Stepwise substitutions in a nanobody against a Muribaculaceae aspartyl protease

Target, an aspartyl protease from Muribaculaceae (possibly one domain of it): MSISIANSIQCVGLPIIVTSTKPHLNFLVDTGASHNVIFSFVYEGLLDFFTKLGTEGTTFGIEGNMIKTQEVKAVITFGEKPSETVFSVIEADEAVNHLEESNGFQLHGILGVDFLTKNKWIIDFDKLKITLPSE

Starting nanobody, numbered sequentially like the target: QVQLVESGGGLVRTGGSLRLSCAASGSDINSEYRKWYRQAPGLQREWIATIRRDGSVEYASSVEGRFTGSRENEETVYLYLNNLEPEDTAVYYCEVFDLDETRLYWGQGTQVTVSS

The predicted pose of the binder on its target:
Amino acid sequence: MSISIANSIQCVGLPIIVTSTKPHLNFLVDTGASHNVIFSFVYEGLLDFFTKLGTEGTTFGIEGNMIKTQEVKAVITFGEKPSETVFSVIEADEAVNHLEESNGFQLHGILGVDFLTKNKWIIDFDKLKITLPSE
Amino acid sequence: QVQLVESGGGLVRTGGSLRLSCAASGSDINSEYRKWYRQAPGLQREWIATIRRDGSVEYASSVEGRFTGSRENEETVYLYLNNLEPEDTAVYYCEVFDLDETRLYWGQGTQVTVSS
């Protein structure tokens, strides 16, 4: 199964994909990110959709390099395939807000390499599509 | 769709007080929160307070004890600014997320200017 990213690349310049079921959430597909992100306004606005992961909130890292993030999980669906997915809750920056104002796209989060490799997604920049494995 | 309108800003001396309002109108709002942010010239937008549907309020440490948020109803929230300092000079913005549309809305902002 495949999902086109041609429209998002042409209109916004970025590979953005939307979940198949409500709530419809727009994710940037980002091979430069290790982990998935959900923006804080989404998490706080859809509390019933997410489950807190309490233990991840106590992780401490190297000074000045560690971001204290709430980890949450939700089931997101692309095509007919649900995937239980873990996200770091991050405050959206001005670039995210500007994207909505300029293009009418509300970005809700980022899918990183963790998600892409777990779900075995193939990103085809020649045909501008994402191929999902059959199940 | 939702429209947010902030009001109540103005010019005030150091140590003064203001009450800001954020009123939502348009389509029915289905949201778990209302947020206040501020942005001073040349600085990044700063989160100030989150007022939840149940009336509970969370504050940024920079304003805790001086600012008080409250909810009047589903449409209108307030931010009481007390013991104002010149560093509080900013445009104050209200934000809401409509969970039905999965869309973030901002108001146009209200200017607060604190003079020495």

Every structure and effect here is a computer prediction, with nothing measured in the lab.

The first step is Val57Thr in the binder's CDR2, and the computed result is essentially unaltered binding. Neither side chain keeps a steady contact with the target, so the added hydroxyl has no obvious partner. The starting design remains the parent sequence, the best so far on which each step builds.

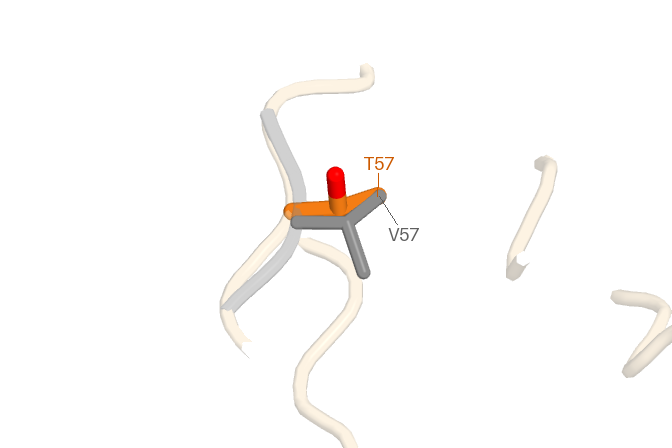
Val57Thr, with no target residue near enough to draw; close-ups show old side chains in gray, new ones in orange and target residues in blue. Dashes in these pictures mark polar contacts in a single prediction; the discussion ignores those that don't recur across predictions.

Given Phe97Trp in CDR3, predicted binding drops sharply. The phenylalanine packs against target Phe41, Gly45 and Leu46. Tryptophan keeps these, reaches Val42 and hydrogen-bonds to the Gly45 backbone, but binder Thr102 stops packing on target His108. The larger ring may be displacing its own loop, and Phe97 stays.

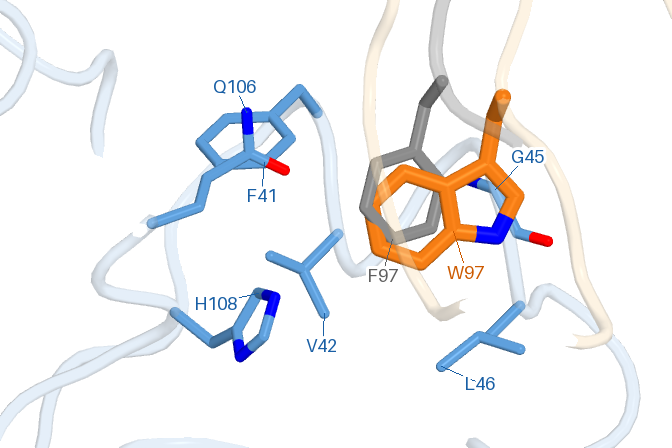
Phe97Trp with target Phe41, Val42, Gly45, Leu46, Gln106 and His108.

Relative to the parent sequence, Leu99Arg in CDR3 makes the nanobody a better predicted binder. Leucine only packs on target Leu46. Arginine preserves that contact while adding a hydrogen bond to the target's Gly45 backbone and a salt bridge with Asp48. A long, positively tipped side chain seems to suit a hydrophobic spot bordered by an acid, and Arg99 is carried forward.

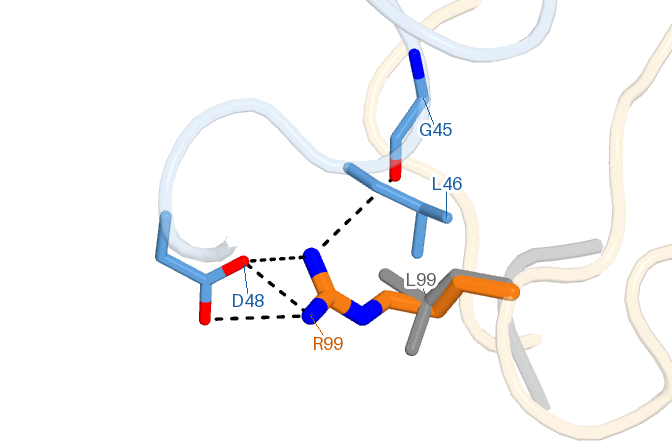
Leu99Arg with target Gly45, Leu46 and Asp48.

Arg99Asn is predicted to bind worse than this new parent. Asparagine still contacts target Gly45 and Leu46, but it is short and neutral, and the Asp48 salt bridge disappears. Binder Tyr37, Arg45 and Thr102 also lose contacts with target Glu91, Glu94 and His108, respectively, so the cost may extend beyond the missing charge. Arg99 is retained.

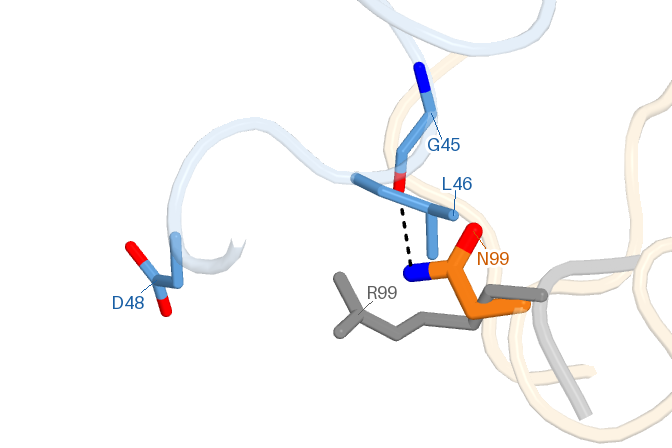
Arg99Asn with target Gly45, Leu46 and Asp48.

For Arg52Val in CDR2, the computation gives about the same binding. The arginine only grazes target Glu44 and Leu47, and valine has no lasting contact. The salt bridge from binder Arg45 to target Glu94 is lost again, which suggests it is dispensable. The parent is unchanged.

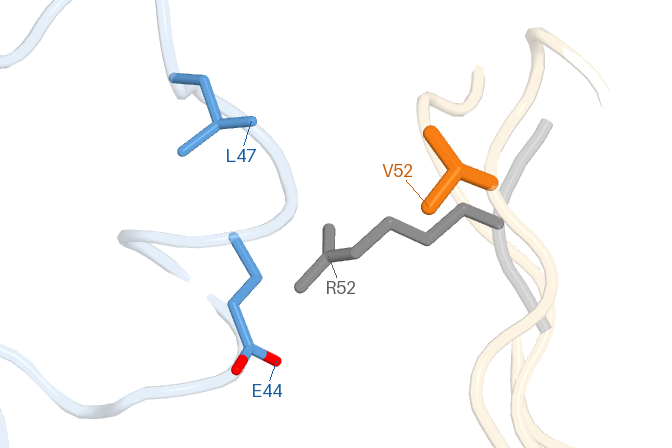
Arg52Val with target Glu44 and Leu47.

With Glu95Ile/Arg99Lys, both in CDR3, predicted binding falls steeply. In the parent, Glu95 just brushes target Phe41, while Arg99 engages Gly45, Leu46 and Asp48. The variant cannot be placed reliably on the target, so there are no new contacts to interpret. This step alone cannot separate the two substitutions, and neither is kept.

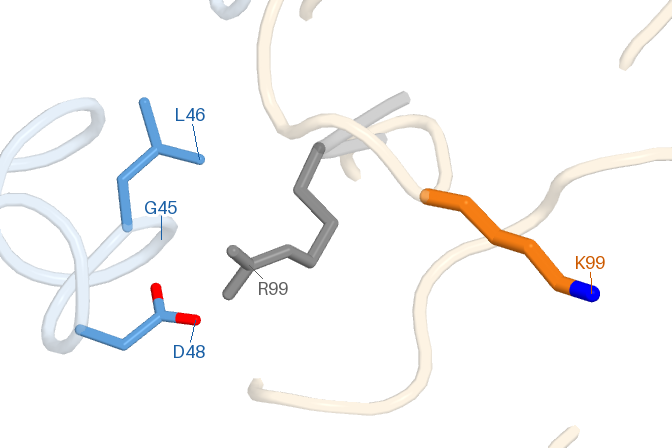
Arg99Lys in the double variant, laid onto the earlier design's pose, with target Gly45, Leu46 and Asp48.

Thr102Leu in CDR3 yields a better predicted binder than the parent. Threonine hydrogen-bonds to the backbone of target His24 and packs on Leu25 and His108. Leucine gives up that bond but packs against Pro23, His24, Leu25, Leu46 and His108, and the main-chain hydrogen bond to His108 survives. Covering this largely nonpolar patch is apparently worth more than the hydroxyl, and Leu102 joins the parent sequence.

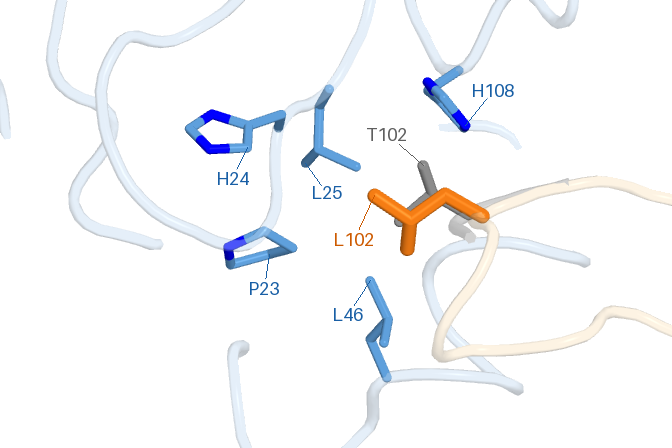
Thr102Leu with target Pro23, His24, Leu25, Leu46 and His108.

Next, Lys35Phe in CDR1 is expected to bind far worse. Lysine forms a salt bridge with target Glu44, and with phenylalanine no dependable binding pose emerges. Losing the charge partner and putting a bulky ring beside an acid could both contribute. Lys35 stays.

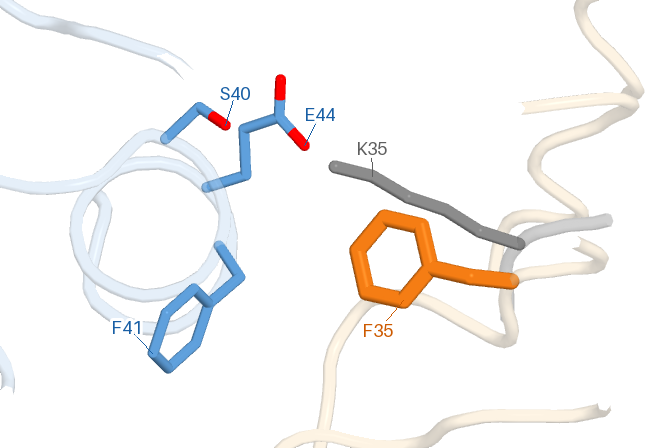
Lys35Phe with target Ser40, Phe41 and Glu44.

Arg99Lys, now alone, is computed to leave binding about unchanged. Lysine packs on target Leu46 without arginine's bonds to Gly45 and Asp48, and binder Tyr37 gains packing on target Glu91. A positive charge near Asp48 may therefore be enough without a steady salt bridge. This also casts suspicion on Glu95Ile in the earlier pair, although the parent has since changed. Arg99 remains.

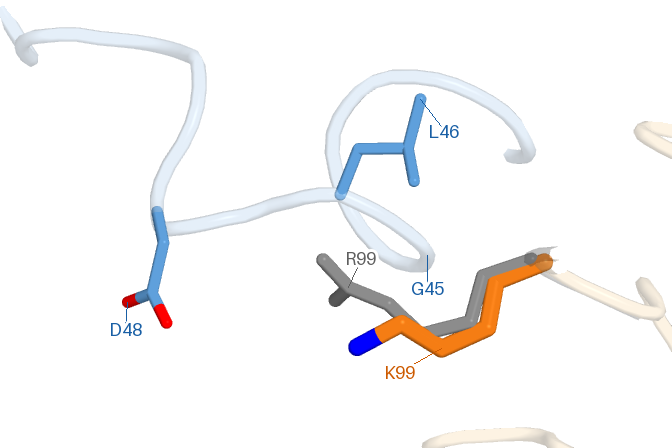
Arg99Lys with target Gly45, Leu46 and Asp48.

Given Phe97Tyr, modelled binding drops a long way. Both rings pack on target Phe41, Val42, Gly45, Leu46 and His108, so the local contacts do not explain it. Elsewhere, binder Tyr37 packs on target Glu91, and binder Glu95 comes unfavorably close to that same acid. Taken with the tryptophan result, this suggests the site tolerates little extra bulk or polarity. Phe97 is kept.

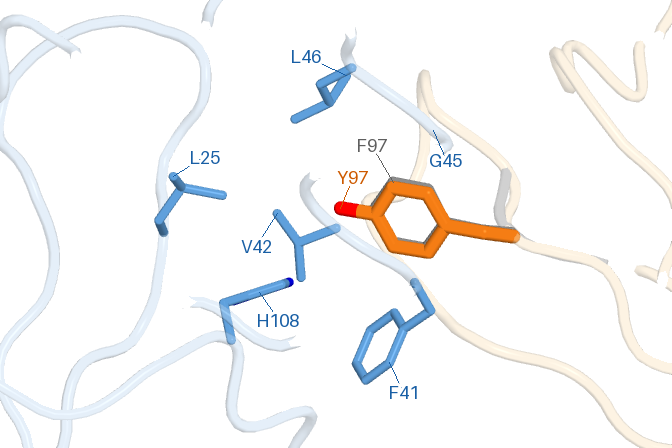
Phe97Tyr with target Leu25, Phe41, Val42, Gly45, Leu46 and His108.

Compared with the parent, Leu102Val makes a poorer predicted binder. Valine holds on to target Pro23 and His108, including the backbone hydrogen bond, but no longer packs on His24, Leu25 or Leu46. Binder Glu32, Tyr33 and Phe97 also lose packing on target Gly45, Phe41 and His108, respectively. Valine is close to threonine in shape, so leucine's advantage over both likely involves reach. Leu102 stays.

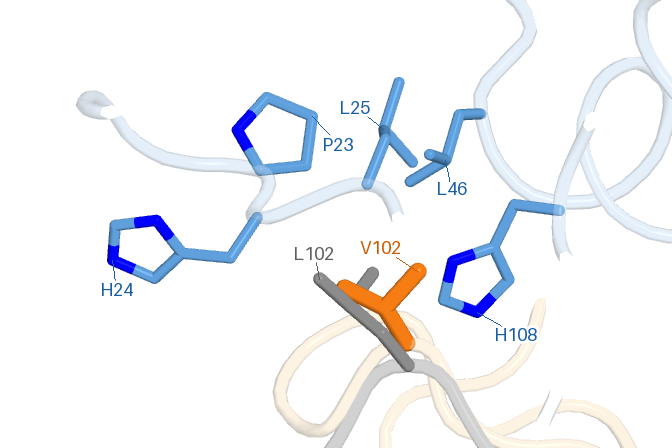
Leu102Val with target Pro23, His24, Leu25, Leu46 and His108.

Arg99Tyr is predicted to bind much worse than the parent. The ring packs on target Leu46 but replaces neither the Gly45 hydrogen bond nor the Asp48 salt bridge. Lysine has the same lone contact at no clear cost, so the missing charge and rigid bulk are likelier causes. The substitution is discarded.

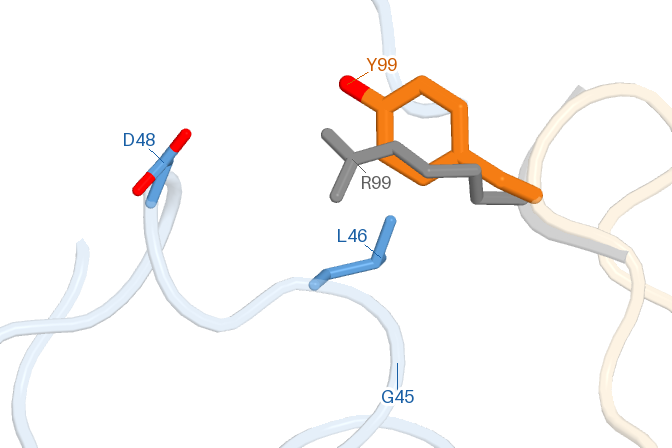
Arg99Tyr with target Gly45, Leu46 and Asp48.

The computed outcome of Leu104Tyr in CDR3 is much weaker binding. Leucine packs on target Phe41 and makes a backbone hydrogen bond to Gln106. Tyrosine keeps both, packs on Gln106 and hydrogen-bonds to Asn97. However, binder Glu32 and Phe97 lose their packing on target Gly45 and His108. The stiff ring may shift the binder, though the contacts hardly account for so large a loss. The parent keeps Leu104.

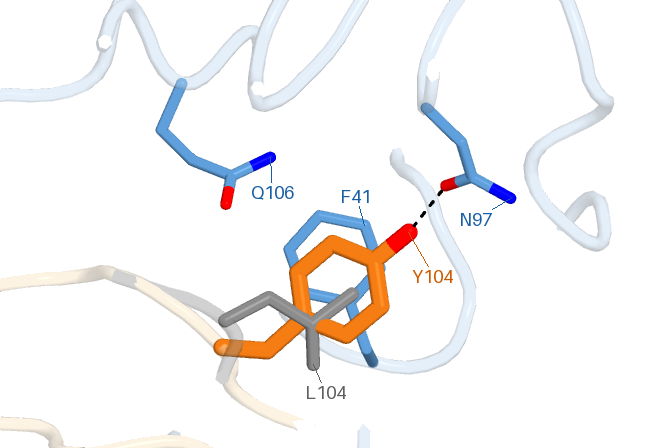
Leu104Tyr with target Phe41, Asn97 and Gln106.

With Arg99His, predicted binding declines. Histidine packs on target Leu46 but loses the bonds to Gly45 and Asp48. It is shorter than arginine or lysine and mostly uncharged at neutral pH, which fits a preference for a long cation. Arg99 stays.

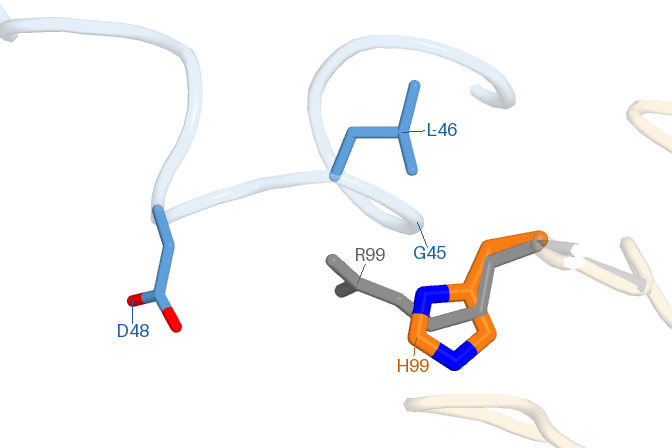
Arg99His with target Gly45, Leu46 and Asp48.

Relative to the parent, Arg99Glu is also modelled as a poorer binder. Glutamate packs on target Gly45 and Leu46, but lacks arginine's hydrogen bond and cannot form a salt bridge with Asp48. Charge reversal costs less than tyrosine does, so shape presumably matters too. The parent is unchanged.

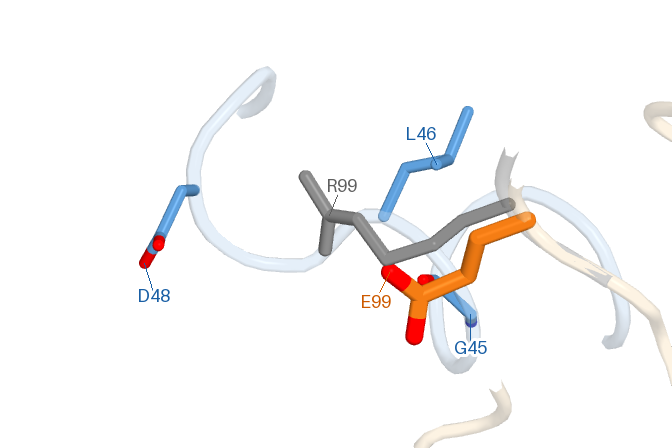
Arg99Glu with target Gly45, Leu46 and Asp48.

Tyr33Ser/Leu104Tyr is expected to bind far worse than the parent. In CDR1, Tyr33 packs on target Phe41, Glu44 and Gly45 and hydrogen-bonds to the Phe41 backbone, whereas the small serine makes no stable contact. Tyr104 again contacts target Phe41 and Gln106, this time without the Asn97 bond. Since Leu104Tyr is very costly alone, the serine's share is unknown. Neither is carried forward.

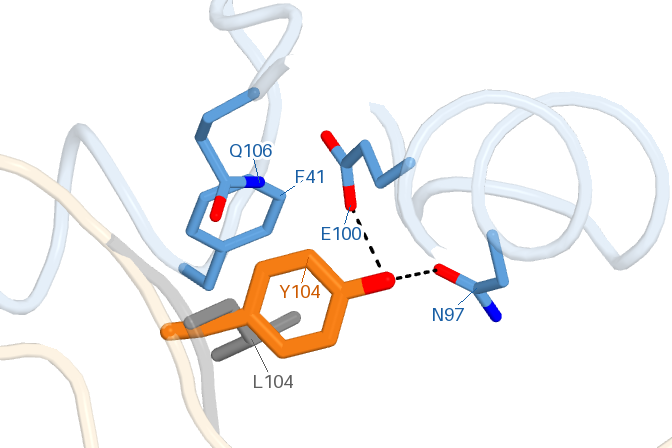
Leu104Tyr in the double variant, with target Phe41, Asn97, Glu100 and Gln106.

For Glu95Gln/Leu104Arg, the computation gives tighter binding. Gln95, like the glutamate, only skims target Phe41, but it removes a negative charge facing an acidic surface. Arg104 keeps leucine's contacts with target Phe41 and Gln106, hydrogen-bonds to Asn97, and both packs on and forms a salt bridge with Glu100, a pairing that binder Arg103 gives up. In the binder's framework, Tyr37 gains packing on target Glu91, and Gln44 and Arg45 gain contacts with target Glu94, while binder Phe97 loses its contact with target His108. Better charge matching is a plausible explanation, but neither substitution is tested alone. Both enter the parent sequence.

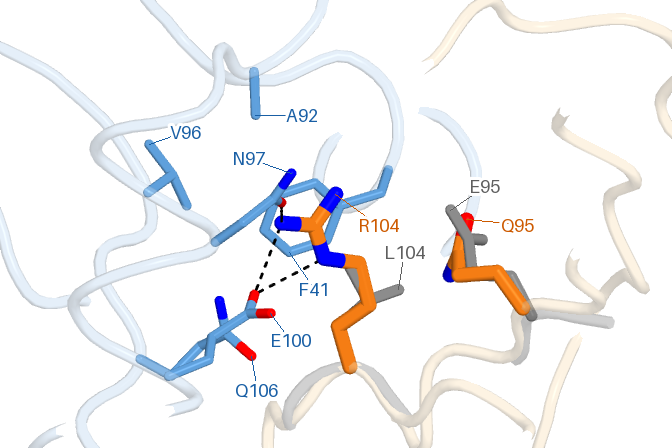
Glu95Gln/Leu104Arg with target Phe41, Ala92, Val96, Asn97, Glu100 and Gln106.

Given Thr50Asn in CDR2, predicted binding stays about level. Threonine has only slight contact with target Glu44, and asparagine hydrogen-bonds to it. The new bond may do little more than replace bonds to water, and Thr50 is kept.

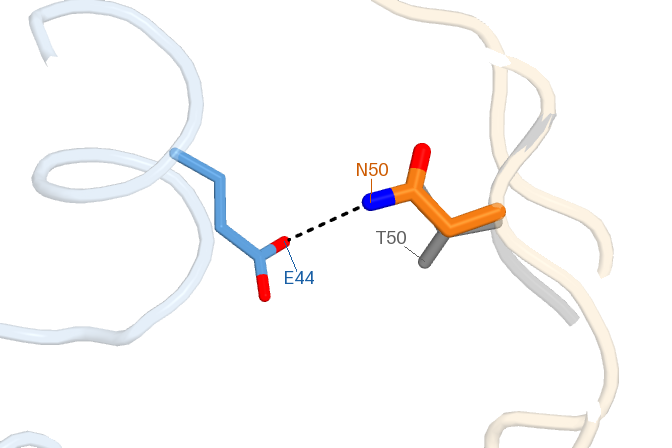
Thr50Asn with target Glu44.

The best design overall carries Glu95Gln/Leu99Arg/Thr102Leu/Leu104Arg. It is predicted to bind far better than the starting nanobody, with a confidently modelled interface.

Final sequence: QVQLVESGGGLVRTGGSLRLSCAASGSDINSEYRKWYRQAPGLQREWIATIRRDGSVEYASSVEGRFTGSRENEETVYLYLNNLEPEDTAVYYCQVFDRDELRRYWGQGTQVTVSS

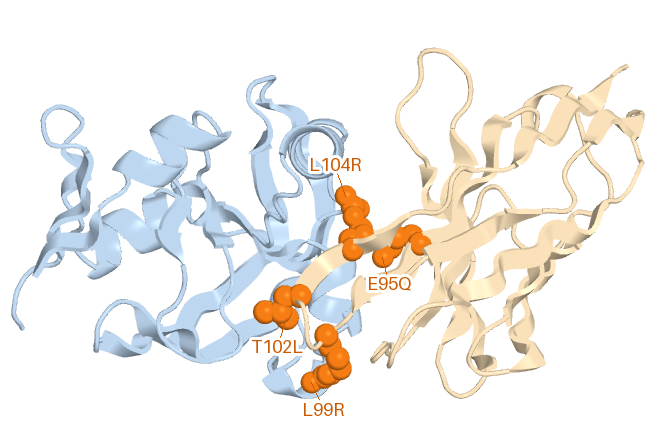
The whole final complex, with the target in pale blue, the binder in pale orange and side chains that differ from the start as orange spheres.

For this target, the predictions favor well-fitted nonpolar side chains at the center of the interface. Binder position 97 does best with phenylalanine against target Phe41, Val42, Gly45 and Leu46, and position 102 with leucine across target Pro23, His24, Leu25, Leu46 and His108. Binder Tyr33 also covers the Phe41 helix, though its contribution is never isolated.

Around that center, they favor long, positive side chains facing the target's acids: binder Lys35 at target Glu44, arginine or lysine at binder position 99 near target Asp48, and binder Arg104, together with neutral Gln95, at target Glu100. The substitutions tried at CDR2 positions 50, 52 and 57 make little difference.

The predictions argue against tryptophan or tyrosine at binder position 97, phenylalanine at 35, tyrosine at 104, shorter side chains at 102, neutral or acidic ones at 99, and possibly isoleucine at 95. Extra contacts alone are a poor guide, since both Trp97 and Tyr104 add some yet are predicted to bind far worse.